Changing a 78-residue minibinder against a phage minor tail protein, round by round

The target is the minor tail protein from Ceetrepovirus.

Target sequence: MAVAQLIETDLLELTQLARSNQGRKIAHNTYIHAGSHGLELTYHGNRIMFKPYGGLHYEMTNAGWHTVTTAGRLHQLTRANGGGMVNIKGGVMRYISPSGTVHEMIVPLLIDMRTGEVINP

Starting binder: SREEKEEDARFLITVLPAQIARGVPLSKRKLSRVLKLAAESGNSELADRARAIVENAPNVSPEDKARLLARFEEWRRQ

Modelled complex:
Amino acid sequence: MAVAQLIETDLLELTQLARSNQGRKIAHNTYIHAGSHGLELTYHGNRIMFKPYGGLHYEMTNAGWHTVTTAGRLHQLTRANGGGMVNIKGGVMRYISPSGTVHEMIVPLLIDMRTGEVINP
Amino acid sequence: SREEKEEDARFLITVLPAQIARGVPLSKRKLSRVLKLAAESGNSELADRARAIVENAPNVSPEDKARLLARFEEWRRQ
């Protein structure tokens, strides 16, 4: 099953899977895991998303990989959860929030799940 | 557990209205899930809030709303 199909079901289902405390493959090289402090999503063994329990935000990162495949996973994640777009320009991955603000993905971004906007600049 | 369902329902009830107001596409599966969680939580405030979200959901046919709400009432009677 493709990541887009699973993530498009919603973060609610991902949260429920995390509560089963069971690692689960949701797409090629893409896994979810319920950690002690929140839901983790990994791609090629690198954490690219962390959603703390009880929070209304998630952390998004490319783990240092400015690649088309990582951008694709992050784009599907954000679009399925009410967020903006992820693409690569000039070798640098960036998140374009719903308001149109461009954020280079040099450090992890905190995304507000209600607005899709970055909480930490 | 009921506490976990309440927590999940409250999360989705908080997030969904803001996303809907921005025009984020809304699936019937997500609506069904917020109703089920709210009903199974046993919290009547969350149940009322979940019902309102579905009743006011854009781009959902009246027939689909009726089906969702009928299932919701069944879940509440468990």

Everything here, structures and rankings alike, is a model's prediction that no experiment has tested.

Round 1. The changes are V15L and Q19N, both on the binder's helix 1. In the starting design, V15 packs against the target's M113, while the side chain of Q19 hydrogen-bonds to the backbone of the target's N81 and M113. The pair is expected to reduce affinity severely, so the start remains the best design so far. The model no longer settles on a clear placement, which means no new contacts can be read. One likely factor is that asparagine, though still polar, is shorter than glutamine and may not reach the same backbone; the round can't separate that from the effect of V15L.

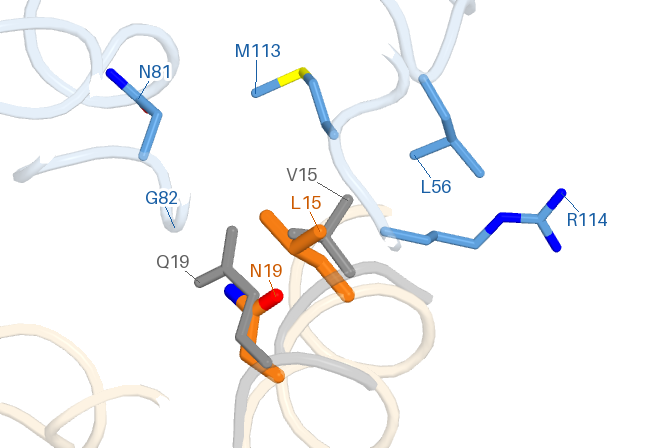
Close-up of V15L and Q19N, with the old side chains in gray, the new ones in orange and the target's L56, N81, G82, M113 and R114 in blue. Only one of the repeated predictions is pictured each time, with dashes for its possible hydrogen bonds; the discussion ignores those that don't recur across predictions.

Round 2. Four changes come together: E7Q and R22K on helix 1, R29S and V34L on helix 2. E7 forms a salt bridge with the target's R19. R22 packs on T115 and hydrogen-bonds to the backbone of G82, R114 and T115. R29 packs on T9 and pairs with E13, and V34 has no lasting contact with the target. This variant ranks far lower and is dropped. Its placement is uncertain. Two charged partners, E7 and R29, become neutral here, which probably weakens the hold on R19 and E13, but the blame can't be divided among the four.

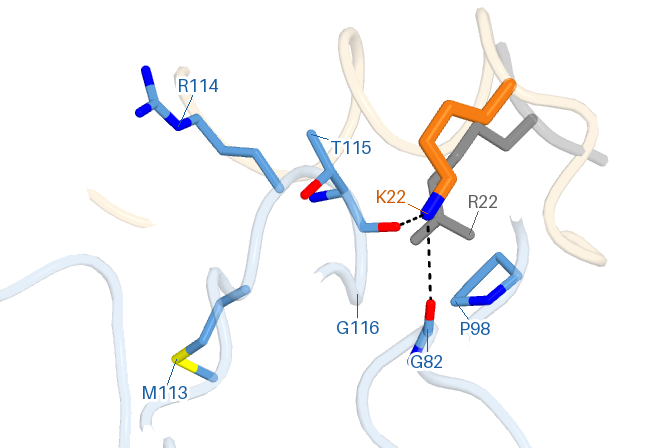
Close-up of R22K with the target's G82, P98, M113, R114, T115 and G116.

Round 3. Now Q19F is tried with L37I. Q19 still holds the backbone of the target's N81 and M113 through its side chain, and L37, on helix 2, only grazes L12 and Q16 of the target. The result ranks lower, by a plain margin, and the start stays in place. No dependable pose comes out. Phenylalanine is bulky and has no side-chain group for hydrogen bonding, so losing the Q19 bonds is a reasonable suspect, with L37I as a possible contributor.

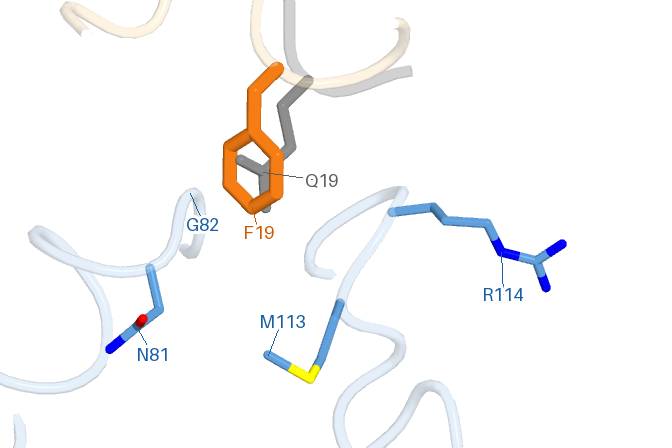
Close-up of Q19F, laid onto the earlier design's pose, with the target's N81, G82, M113 and R114.

Round 4. V15M is a single change, so whatever happens belongs to it. V15 packs on the target's M113. Affinity is expected to fall sharply, and the best design so far is unchanged. The model can't place this variant with confidence. Methionine is as nonpolar as valine but longer, so the likely problem is room rather than polarity.

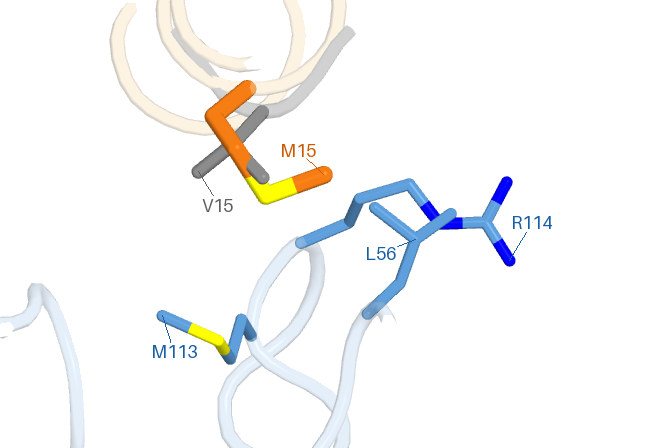
Close-up of V15M with the target's L56, M113 and R114.

Round 5. The changes are D8E and L12M on helix 1, V24L in the loop that follows, and L37I on helix 2. D8 forms a salt bridge with the target's R19 and packs on the target's L12. The binder's own L12 also packs on the target's L12, V24 packs on G82, and L37 makes only slight contact with L12 and Q16. The set ranks far lower and is not kept. Again there is no trustworthy pose. Every replacement keeps the charge or nonpolar character of the original, so altered size or shape is the likelier cause, though which position matters most is unknown.

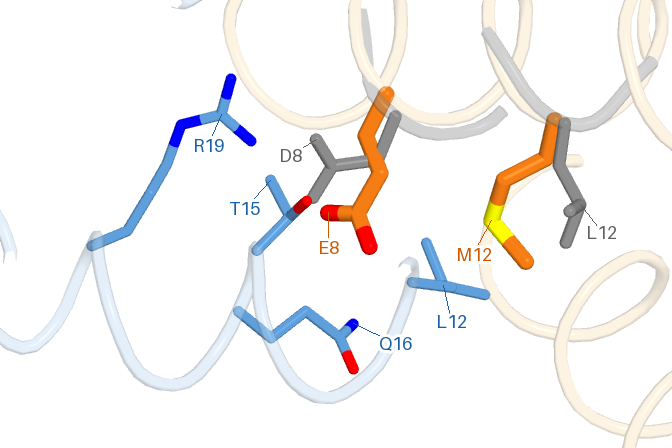
Close-up of D8E and L12M, laid onto the earlier design's pose, with the target's L12, T15, Q16 and R19.

Round 6. I53V sits on helix 3, where I53 has no lasting contact with the target. Predicted affinity is essentially unchanged, so the start is retained. V53 doesn't touch the target either. Elsewhere, the side chain of the binder's K30 picks up a hydrogen bond to the backbone of A80, with no visible benefit to the ranking. Trimming one nonpolar side chain to a similar one away from the interface would be expected to matter little.

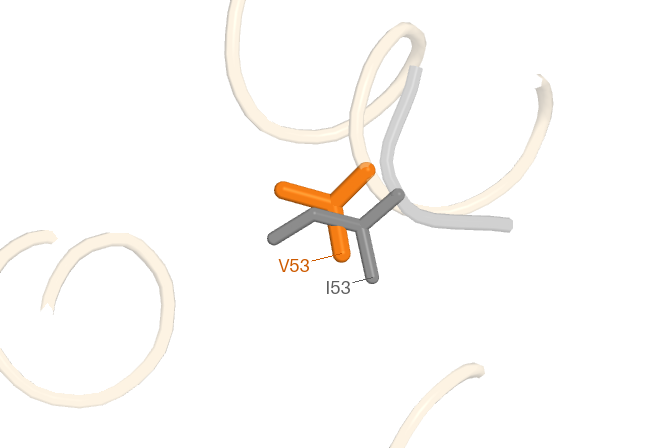
Close-up of I53V, where no target residue is near enough to be drawn.

Round 7. Another foursome: E7D, F11E and R22M on helix 1, with R29L on helix 2. E7 pairs with R19; F11 packs on the target's K51, L56 and M113; R22 hydrogen-bonds to the backbone of G82, R114 and T115; R29 packs on T9 and forms a salt bridge with E13. The combination ranks lower, and the start carries on. No reliable contacts replace the old ones. R22M and R29L each remove a positive charge, and F11E puts a negative one beside nonpolar L56 and M113, so several losses probably add up.

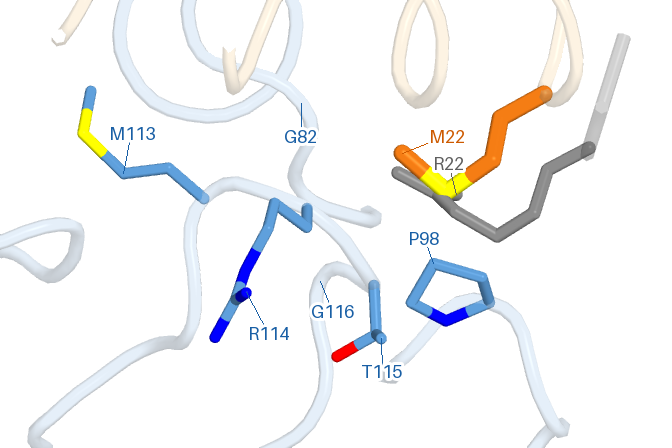
Close-up of R22M with the target's G82, P98, M113, R114, T115 and G116.

Round 8. P17G on helix 1 is paired with R33L on helix 2. P17 has no lasting contact with the target, whereas R33 packs on L12 and E13, forms a salt bridge with E13 and hydrogen-bonds to Q16. The pair is expected to enhance affinity, and both changes are carried forward. The new L33 only brushes the target's L12, G17 still touches nothing, and K30 gains a bond to the backbone of A80. Fewer direct contacts at position 33 don't explain a gain, and the credit can't be split between the two changes.

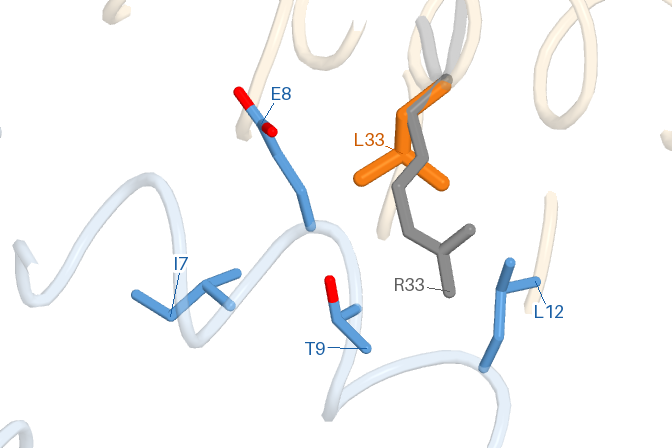
Close-up of R33L, with the old binder laid onto the new pose and the target's I7, E8, T9 and L12 drawn.

Round 9. Working from that design, the changes are E4K, Q19V and R22D on helix 1, and L37F on helix 2. Neither E4 nor L37 has a lasting contact at this stage. Q19 still holds the backbone of N81 and M113, and R22 that of G82, R114 and T115. The variant ranks far lower and is discarded, without a clear pose. R22D reverses a charge next to the target's R114, and Q19V removes a polar side chain, so both could plausibly hurt.

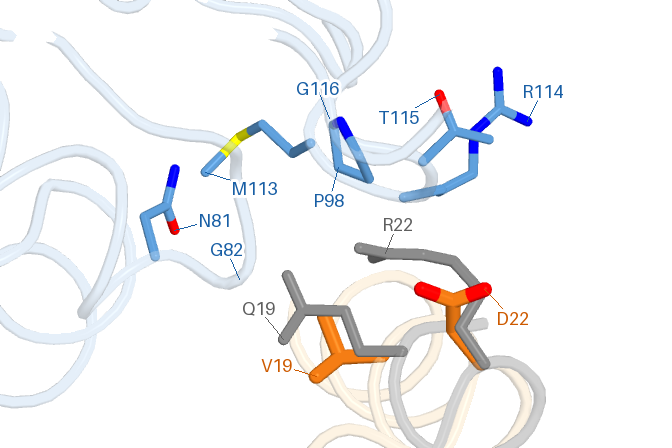
Close-up of Q19V and R22D, laid onto the earlier design's pose, with the target's N81, G82, P98, M113, R114, T115 and G116.

Round 10. D8M and L33M are made together. In the best design so far, D8 lightly touches the target's T15 and L33 lightly touches its L12. Affinity is expected to drop steeply, so neither change is kept. The variant has no settled position on the target. Such slight contacts don't account for so large a loss, and the round doesn't show which change is responsible.

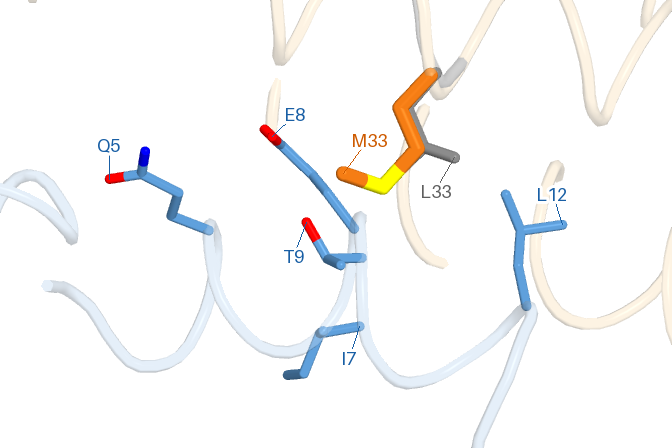
Close-up of L33M, laid onto the earlier design's pose, with the target's Q5, I7, E8, T9 and L12.

Round 11. R22F, V24A, R29M and L33I are introduced at once. R22 makes its usual backbone bonds and packs on T115. V24 scarcely meets G82, and L33 scarcely meets L12. R29 packs on and hydrogen-bonds to T9, but lies near the target's R24, which has the same charge. The set ranks far lower and the round 8 design stands. The model offers no firm pose. Phenylalanine can't supply the hydrogen bonds of R22, which is a likely part of the loss, alongside three other changes.

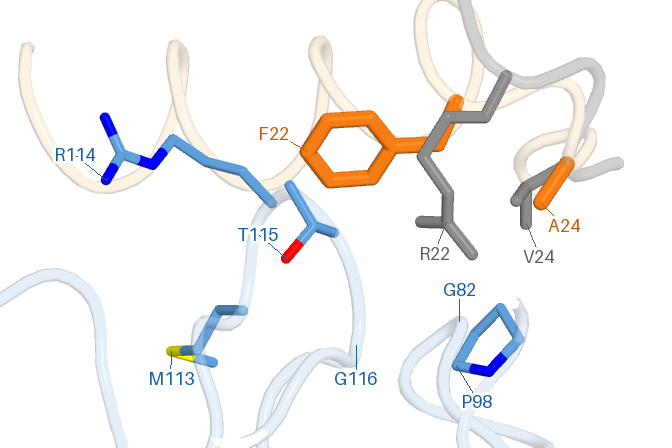
Close-up of R22F and V24A, laid onto the earlier design's pose, with the target's G82, P98, M113, R114, T115 and G116.

Round 12. F11V is made alone. F11 packs on the target's K51, L56 and M113. The variant ranks higher and becomes the best design so far. The binder shifts on the target, and V11 now packs on L12, G54 and L56. E7 gains packing on Y53 and G54, and D8 a hydrogen bond to Q16, while R29 loses T9 and K30 loses the backbone of A80. A smaller nonpolar side chain probably lets helix 1 sit differently while still suiting the leucines.

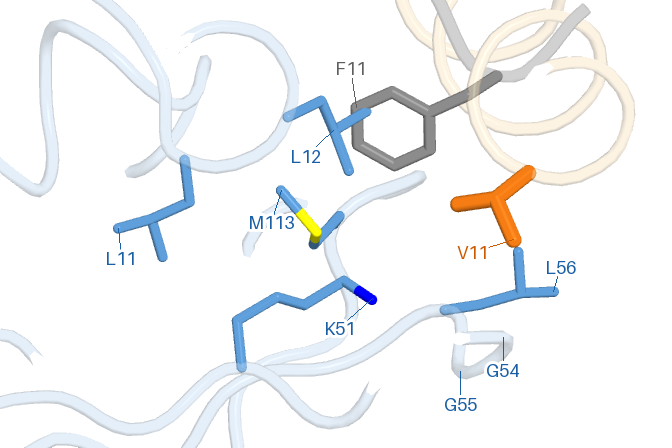
Close-up of F11V with the target's L11, L12, K51, G54, G55, L56 and M113.

Round 13. Q19L and L37F are tried on the new design. Q19 keeps its side-chain bonds to the backbone of N81 and M113, and L37 now packs on Q16. The pair is expected to reduce affinity by a wide margin and is not adopted. No confident placement emerges. Leucine is close to glutamine in size but can't hydrogen-bond through its side chain, so lost polarity is a fair explanation, with L37F as a confounder.

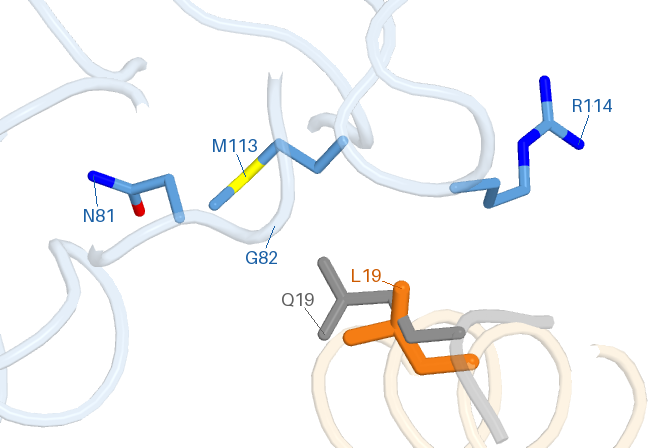
Close-up of Q19L, laid onto the earlier design's pose, with the target's N81, G82, M113 and R114.

Round 14. The changes are V11E, V15S and R22H on helix 1, and L33A on helix 2. V11 packs on the target's L12, G54 and L56; V15 on L12 and M113; L33 on E13 and Q16. R22 still bonds to the backbone of G82, R114 and T115. This set ranks far lower, and the round 12 design remains the reference. Its pose is unclear. V11E and V15S put polar groups against leucine and methionine, which probably costs nonpolar packing, though R22H and L33A may also contribute.

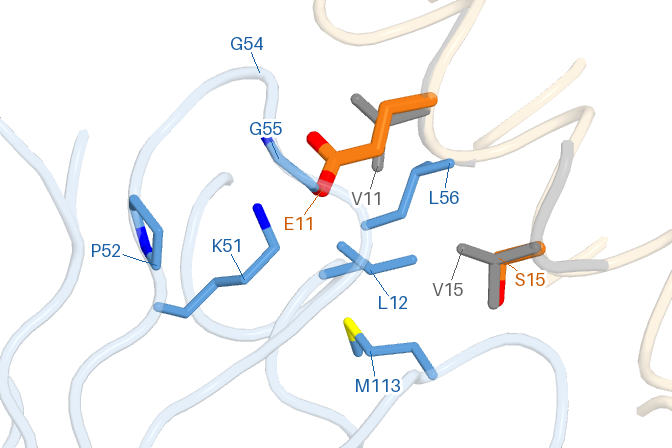
Close-up of V11E and V15S, laid onto the earlier design's pose, with the target's L12, K51, P52, G54, G55, L56 and M113.

Round 15. L12A, T14E and L16Y fall on helix 1, and P62E on helix 4. The binder's L12 packs on the target's L12, and T14 on L56, while L16 and P62 have no lasting contact. Together they rank higher, and all four are carried forward. Y16 now packs on the target's D10 and L12 and hydrogen-bonds to D10. E14 still packs on L56, A12 only skims L12, and E62 stays clear of the target. K30 regains its bond to the backbone of A80, while E7 loses Y53. Tyrosine offers both an aromatic ring and a polar group, so Y16 is a plausible contributor, but nothing isolates it.

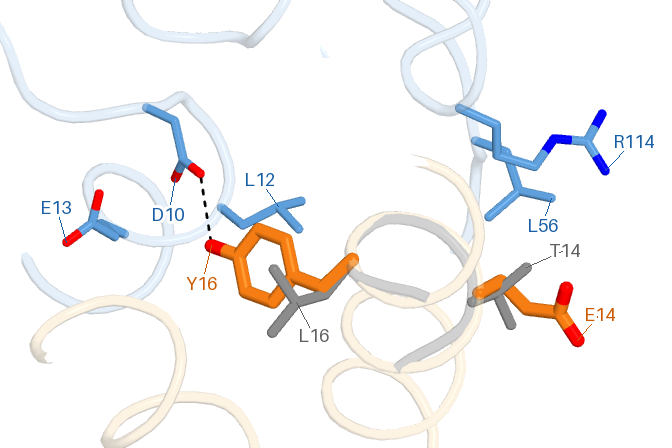
Close-up of T14E and L16Y with the target's D10, L12, E13, L56 and R114.

Round 16. S27T lies in the loop before helix 2 and R49Q on helix 3. Neither old residue has a lasting contact with the target. The ranking hardly moves, so the round 15 design is kept. T27 and Q49 don't reach the target either, which fits the flat result.

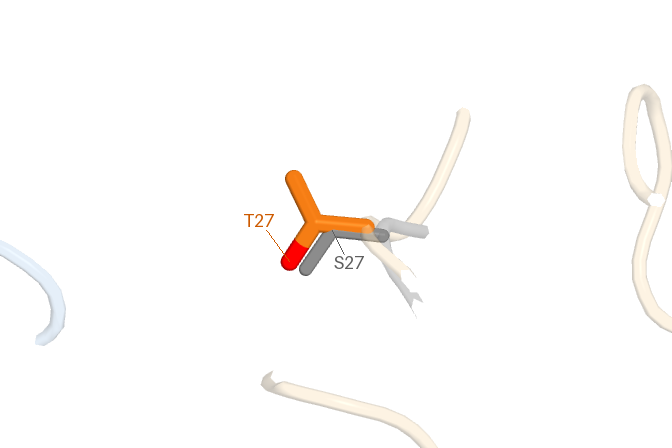
Close-up of S27T, where no target residue is near enough to be drawn.

Round 17. E4L is a lone change near the start of helix 1, where E4 now forms a salt bridge with the target's R19. Predicted affinity stays about level, and E4 is retained. L4 merely grazes R19. Leucine can't form the salt bridge, so that one charge pair seems to add little here, perhaps because D8 is also close to R19.

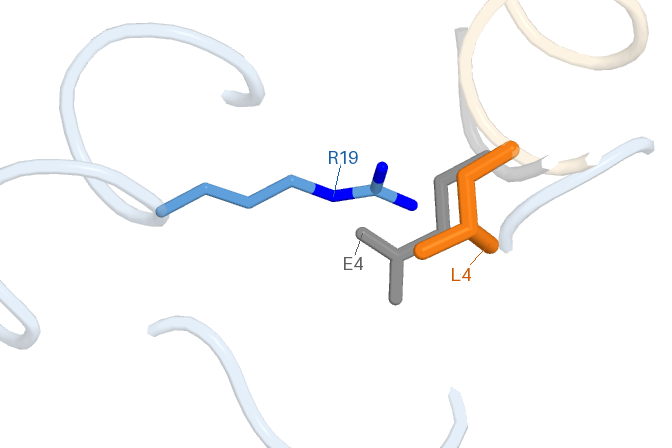
Close-up of E4L with the target's R19.

Round 18. K28T is on helix 2, at a position with no lasting contact. It ranks about the same and is not carried forward. T28 makes no contact of its own, though E7 packs on Y53 again. Losing a positive charge here appears to matter little.

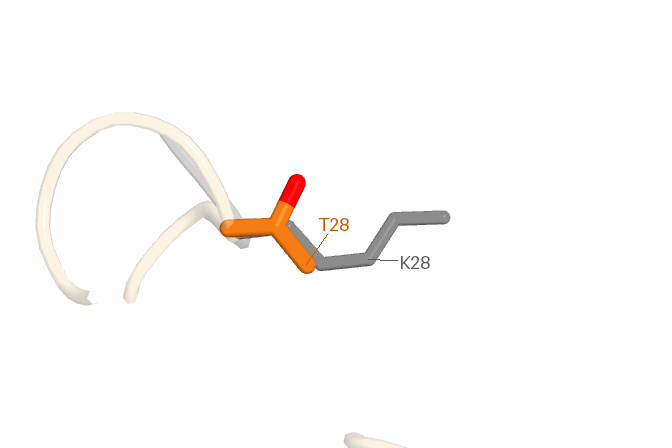
Close-up of K28T, where no target residue is near enough to be drawn.

The best design overall is therefore the one from round 15, which ranks far higher than the start. It carries P17G, R33L, F11V, L12A, T14E, L16Y and P62E.

Final design: SREEKEEDARVAIEVYGAQIARGVPLSKRKLSLVLKLAAESGNSELADRARAIVENAPNVSEEDKARLLARFEEWRRQ

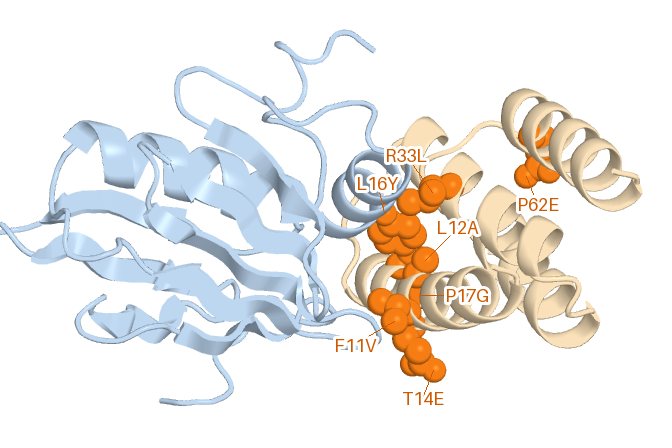
The whole final complex, with the target in pale blue, the binder in pale orange and the side chains that differ from the start as orange spheres.

What does this target want from a binder? The predictions favor a helix 1 that is nonpolar in the middle and polar toward its end. Position 11 wants a small nonpolar side chain against the target's L12, G54 and L56: F11V helps on its own, and both sets that put glutamate there rank lower. Position 15 is best left as valine. Methionine alone is costly, and leucine and serine also fail, though in company.

Q19 and R22 hold the target's backbone around N81, G82 and M113 to T115. Every set that replaces either one ranks lower, so keeping both is the safer choice, even though neither was ever tested alone. At position 16, tyrosine looks useful for reaching D10 and L12, but it arrived with three other changes.

On helix 2, the final model has R29 paired with E13 and K30 with D10, which suits positive side chains facing acids. All sets that replace R29 rank lower, again without isolating it; K30 was never changed. Leucine at position 33 came in with P17G, and methionine, isoleucine and alanine there all appear in sets that fail.

Near the target's R19, negative side chains make sense at positions 4 and 8, but E4 alone seems dispensable, and D8 was changed only alongside others. Positions 27, 28, 49 and 53 tolerate the mild changes tried, so they offer little leverage. The main things to avoid are extra length at position 15, a charge at position 11 and, with less certainty, the loss of the polar side chains at 19 and 22.